The starting design was a 76-residue minibinder directed at a Gordonia protein containing a putative pyridoxamine 5'-phosphate oxidase domain. It lay against the target mainly through its N-terminal segment and a helix near its C-terminus. All structures and binding outcomes described here were predicted by computation, not measured.

Target sequence: MWFHFDGDTIFVISQPRAGKIKNIVSNSLVSFHLDGDGTLGNGVLTMECRAQLAPVSDTPERLTAYLSKYESRIRDALQSTPSRYADEFSEGVILTPLAIRAW

Starting design: MIKRIIFERDEARNRFRAILELEDGEAYIGVYDGNIMELYDKKTGRPLMAEEAPPPKSNLEAVKLLLSFVDKHEAQ

A model of the two together, with the target as the first chain:
Amino acid sequence: MWFHFDGDTIFVISQPRAGKIKNIVSNSLVSFHLDGDGTLGNGVLTMECRAQLAPVSDTPERLTAYLSKYESRIRDALQSTPSRYADEFSEGVILTPLAIRAW
Amino acid sequence: MIKRIIFERDEARNRFRAILELEDGEAYIGVYDGNIMELYDKKTGRPLMAEEAPPPKSNLEAVKLLLSFVDKHEAQ
């Protein structure tokens, strides 16, 4: 799954109601599991993010950066254009990493 | 998107290493030695990128440094 990271937030786009995002509620907290390898005494870590969902048309700067990052793959591998791709993958998810927590 | 991060940080030595796995099957190894951040393809071991970076001051900053390097590599 493609993403763009601007230094503060992770931005992904998908088709509306895609399975990977259908259960994410805007302004909710989501967690990603980070495994430790045991050499530092860290067993389990999680990255806690705030999730925000919006149509990609509401986030033009993030959308532009995302499409610029993948432009050659959109044109060459998918035989499409950035505009057509954004019409199809029109649901945006912004993930803001807030914390790494140990358990 | 991100499937899994395996992450280990030695705060006292300002070092960390990580494995980032993406849901599309791409996977990367990130290694920070106190001065230089390096990125490798996990499947082949091929070096992808290496740049100086200031030491991260927290686990969150270290993960953000990793994500920034992966993003920069993928944008090329």

Binder M1 rested on target M1 and F32, while I5 and F7 made backbone hydrogen bonds to target D35. Along the helix, L60 covered the target strand from P97 to I100, and K64, L67, S68 and D71 gathered around target F5. Binder D71 and E74 both formed salt bridges with target K69. Each candidate was made from the best design so far, called the template.

The first candidate, D71N, looked like a wash in predicted binding. Asparagine kept the hydrogen bond to the backbone of target F5, gave up target H4, and replaced the salt bridge to target K69 with a hydrogen bond. The charge therefore seemed dispensable if shape and hydrogen bonding survived. The template kept its aspartate.

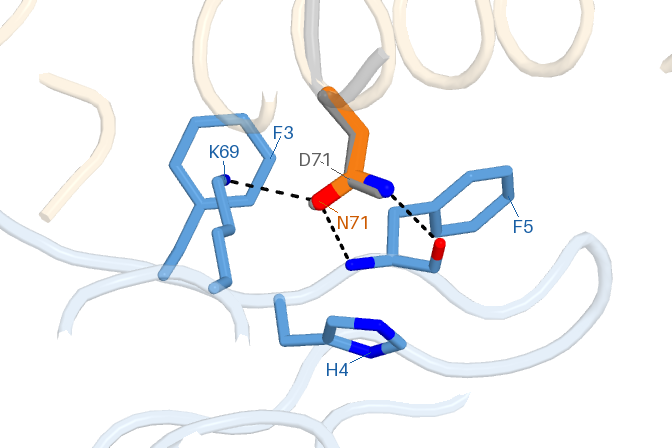
D71N beside target F3, H4, F5 and K69, with the old side chain gray, the new one orange and target residues blue. The close-ups each come from a single predicted structure, whose polar contacts are dashed; the text goes by what most predictions agree on, which may be fewer bonds.

A75T rendered the binder less potent in the prediction. The alanine, at the end of the helix, had leaned on target K69. Threonine is branched at its β-carbon and generally suits helices less well, but the candidate could not be placed reliably, so the cause remained uncertain.

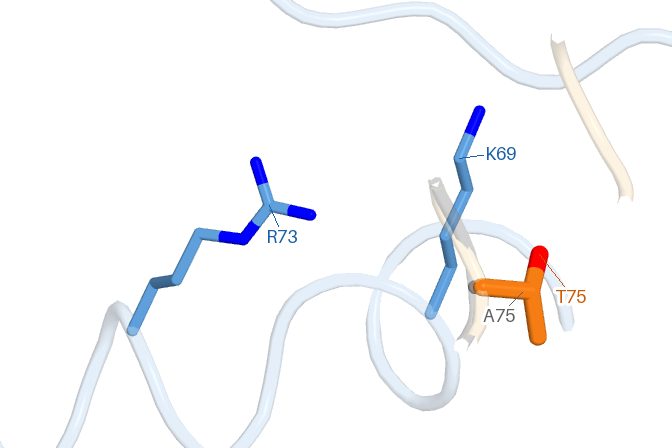
A75T, shown with target K69 and R73.

When introduced into the N-terminal loop, I6P improved predicted binding. Isoleucine had only grazed target D35, whereas proline settled against target G36. The backbone hydrogen bonds of binder I5 and F7 moved from target D35 to H33 and L34, respectively. Binder I2 reached target F32, and R4 lost its salt bridge to target D35. Proline restricts the backbone and may have favored this new alignment of the chains. The candidate became the template.

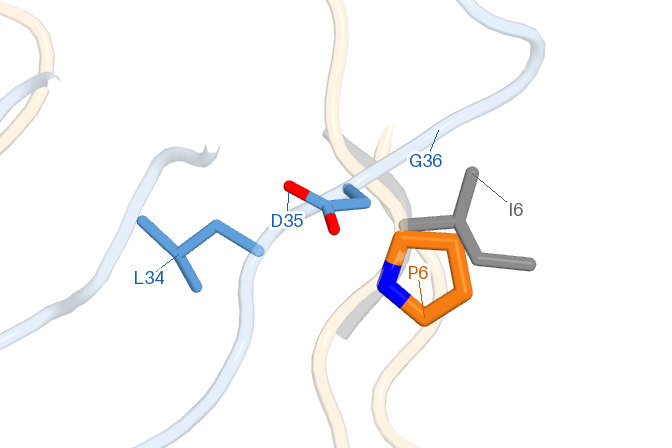
I6P beside target L34, D35 and G36.

M1I looked like a long step backward in modelled affinity. The binder's methionine had touched target M1, F32 and L95, and isoleucine exchanged F32 for V12. Binder I2 also left target F32, and F7 lost its backbone bond to target L34. A flexible, unbranched chain may have been easier to fit without disturbing its neighbors.

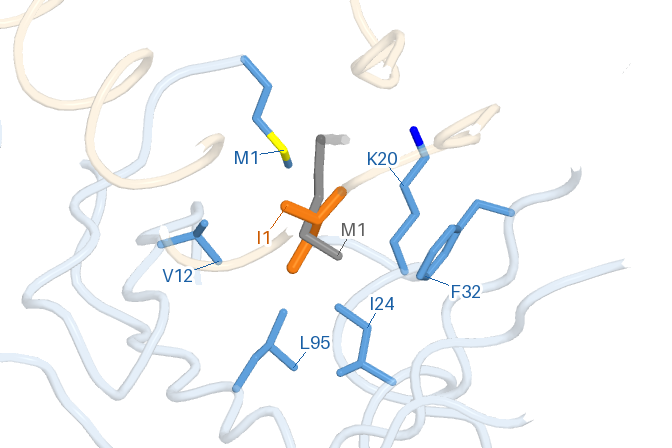
M1I among target residues including M1, V12, F32 and L95.

L60E was predicted to make the binder far less potent. Leucine had lain against target I100, and with glutamate no dependable binding geometry emerged. Bringing a carboxylate onto a nonpolar surface strips away its water with little return, a plausible reason for the loss.

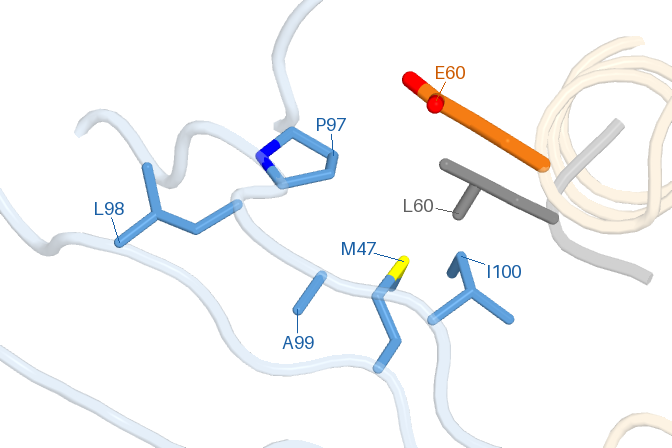
L60E near target M47 and the stretch from P97 to I100.

Placed in the template, D71E impaired computed binding. The longer acid kept the bond to the target's F5 backbone and the salt bridge to K69, and added a hydrogen bond to target H4. Farther along, however, binder E74 lost its backbone bond to target R73, and A75 left target K69. The extra methylene may have unsettled the end of the helix despite the local gains.

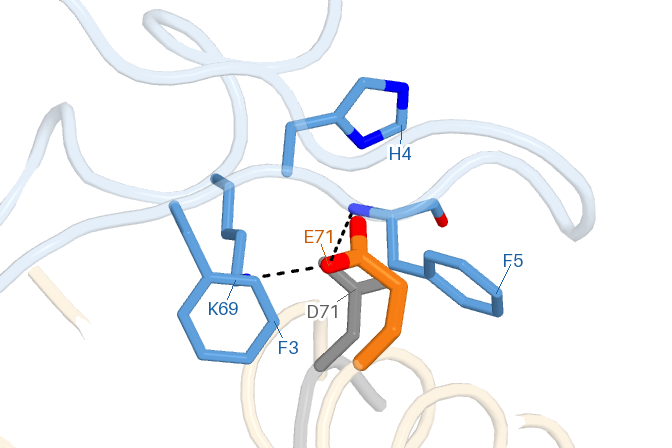
D71E with target H4, F5 and K69.

The E74Q candidate looked like an improvement in predicted affinity. Glutamate had formed a salt bridge with target R73. Glutamine gave that up but kept the backbone bond to R73, lay against target F3 and K69, and hydrogen bonded to target K69 and Y70. An amide can both donate and accept hydrogen bonds, which probably suited this partly aromatic site. E74Q joined I6P in the template.

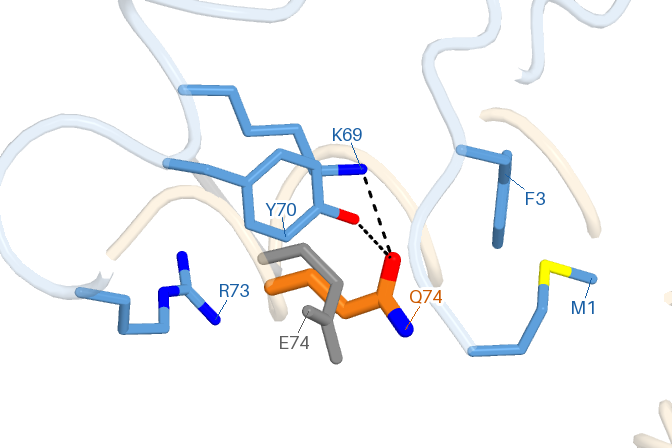
E74Q among target F3, K69, Y70 and R73.

P6H left the binder less potent by prediction. Proline had only brushed the target in this template, while histidine rested on target D35. Yet the backbone bond of binder I5 slipped from target H33 back to D35, R4 resumed its old salt bridge, and I2 left target F32. This partial return to the starting arrangement suggested that proline mattered for shaping the loop more than for its own contacts.

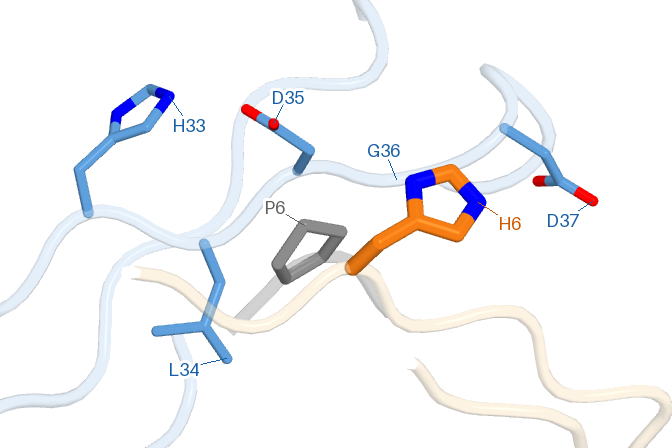
P6H alongside target residues H33 to D37.

Within the helix, L67V weakened modelled binding. Leucine had spanned target F5 and I10, but the shorter valine touched F3 and F5 and no longer reached I10. The binder shifted on the target, taking I2 off target F32 and I5 off target L34. Leucine thus appeared to help seat the whole binder.

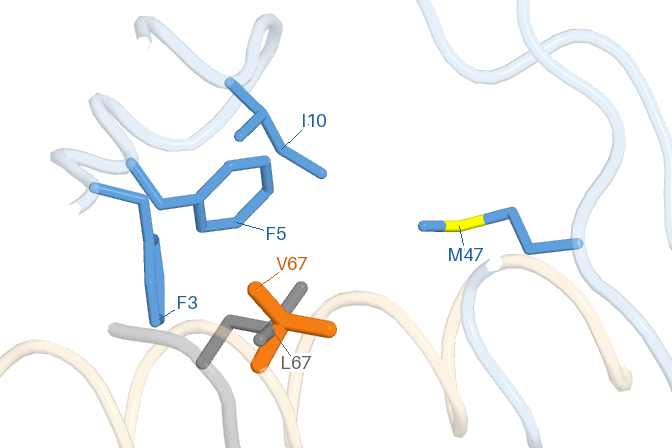
L67V with target F3, F5, I10 and M47.

D71S came out as a large setback for predicted binding. Serine still hydrogen bonded to target K69 and the F5 backbone, but lost the salt bridge and the close fit against both residues. Binder Q74 also parted from target F3. Since neutral asparagine had been tolerated earlier, lost bulk seemed a likelier cause than lost charge.

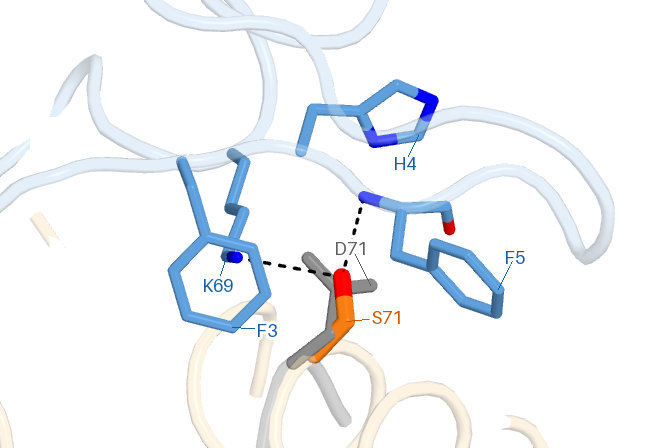
D71S near target F3, F5 and K69.

L22F rendered the binder more potent in the computation. From the binder's second strand, leucine had touched only target M1. Phenylalanine kept that contact and extended to target F3, which binder D71 now met as well, although binder M1 left target L95. The broad ring probably covered this nonpolar patch more fully. The swap was carried forward with I6P+E74Q.

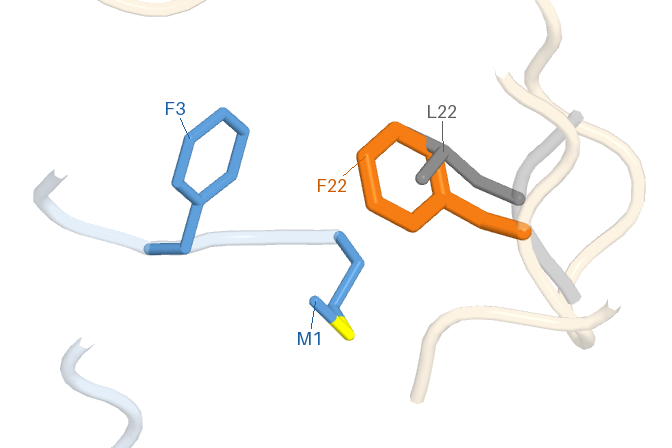
L22F beside target M1 and F3.

When introduced into this template, L60A severely impaired predicted binding. It removed most of the side chain that had met target I100, and the complex could no longer be modelled with confidence. Taken with L60E, this suggested that the position needed nonpolar bulk, and that merely avoiding charge was insufficient.

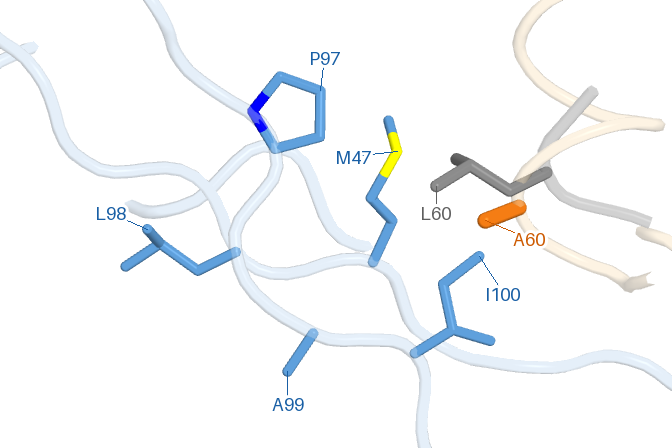
L60A with target M47, P97, L98, A99 and I100.

L67I looked like a step backward in computed affinity. Isoleucine kept leucine's contacts with target F5 and I10 and added F3, while binder D71 sat less closely against target K69. These contacts did not clearly explain the result, though the β-branching shared with valine may have fitted this helical position poorly.

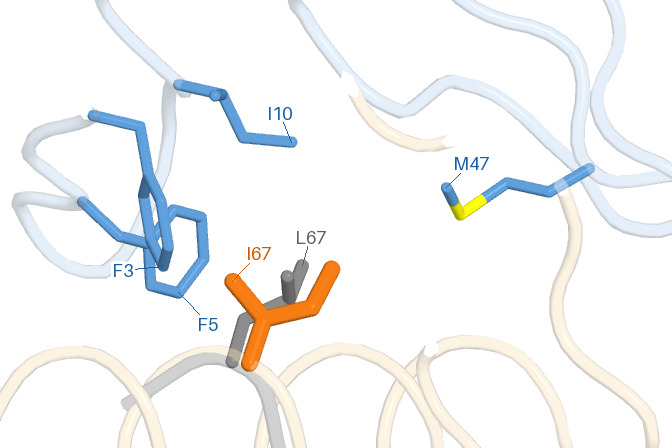
L67I among target F3, F5, I10 and M47.

I2V made the binder much less potent, according to the prediction. Isoleucine had rested on target F32, whereas valine, one carbon smaller, found no lasting contact. The binder moved, and the backbone bonds from I5 and F7 to target H33 and L34 were lost. The larger side chain seemed to have pinned the loop where those bonds could form.

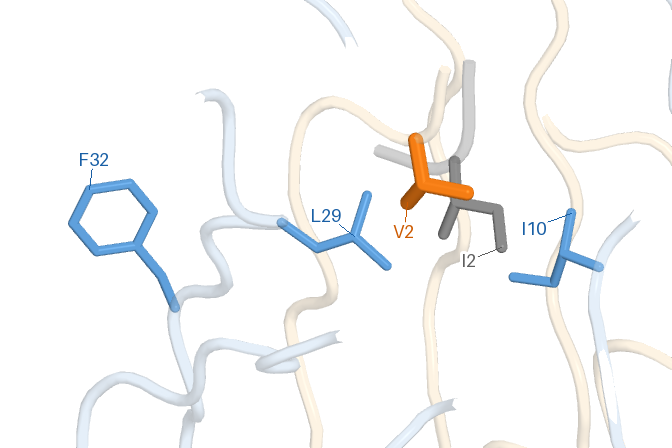
I2V near target I10, L29 and F32.

In the same loop, R4N sharply reduced modelled binding. Arginine had lain along target H33, which asparagine scarcely reached. Again binder I5 and F7 lost their backbone bonds to the target. The template's arginine had no salt bridge to the target, so its value probably came from its length and the surface it offered the histidine ring.

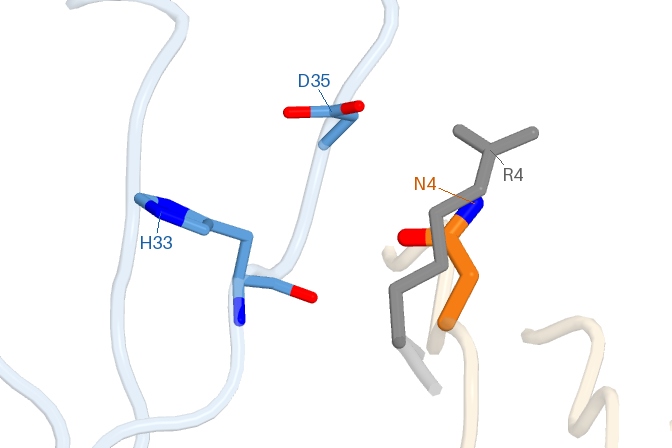
R4N beside target H33 and D35.

The D71H candidate looked, in predicted binding, like a major retreat. Aspartate had fitted among target F3, F5 and K69, bonding to the F5 backbone and pairing with the lysine's charge. Histidine yielded no trustworthy placement. Its ring may have been too bulky, consistent with a site that preferred side chains of aspartate's size.

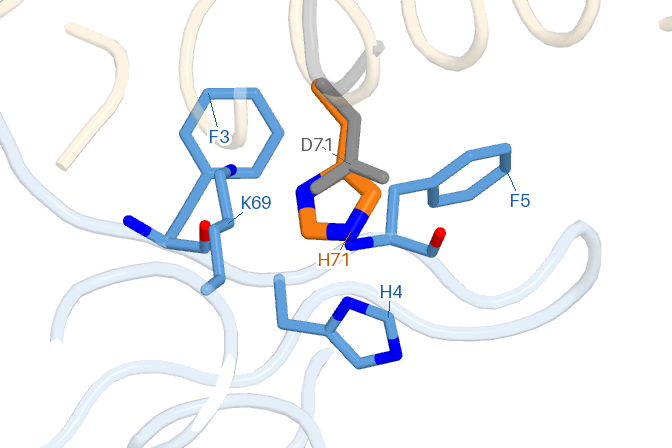
D71H laid onto the template's pose, with target F3, H4, F5 and K69.

Q74L was computed to leave the binder far less potent. Leucine touched target F3 and Y70 but could not replace glutamine's hydrogen bonds to target K69 and Y70, and the backbone bond to target R73 disappeared too. Despite its aromatic walls, this site apparently required a polar group.

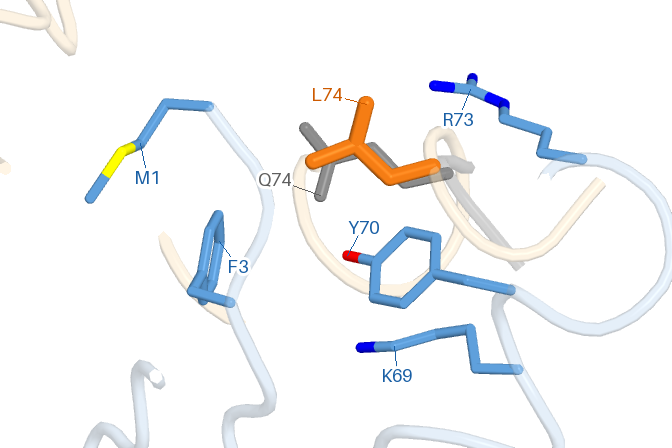
Q74L with target F3, K69, Y70 and R73.

The best design overall was I6P+L22F+E74Q. It was predicted to bind far better than the starting design, and its interface was modelled with confidence.

Final design: MIKRIPFERDEARNRFRAILEFEDGEAYIGVYDGNIMELYDKKTGRPLMAEEAPPPKSNLEAVKLLLSFVDKHQAQ

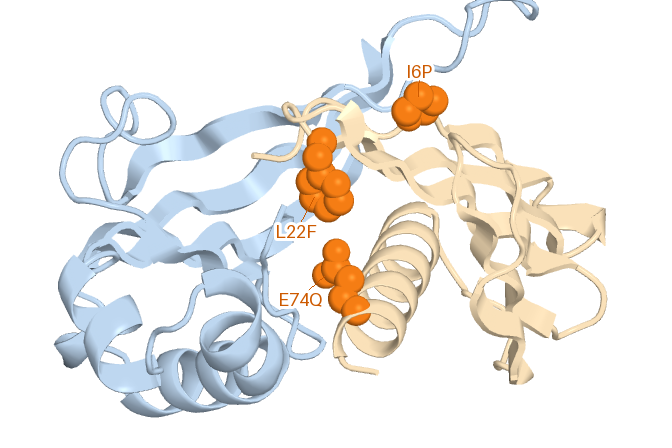
The whole final complex, with the target pale blue, the binder pale orange and the side chains that differ from the start as orange spheres.

For this target, the predictions favored an N-terminal segment whose backbone paired with target H33 and L34. That arrangement was best served by proline at binder position 6, isoleucine at 2 against target F32, and arginine at 4 along target H33, with methionine preferred over isoleucine at 1. They also favored substantial nonpolar side chains elsewhere on the binder: leucine at 60 on target I100, leucine at 67 on target F5 and I10, and phenylalanine at 22 across target M1 and F3.

Near target K69, the predictions favored polar groups of the proper size, namely aspartate at binder position 71 (asparagine did about as well in the starting design) and glutamine at 74. They disfavored shortening the side chains at 2 or 4, replacing the proline with histidine, shrinking or charging 60, β-branching at 67 or 75, a larger or smaller residue at 71, and a purely nonpolar one at 74.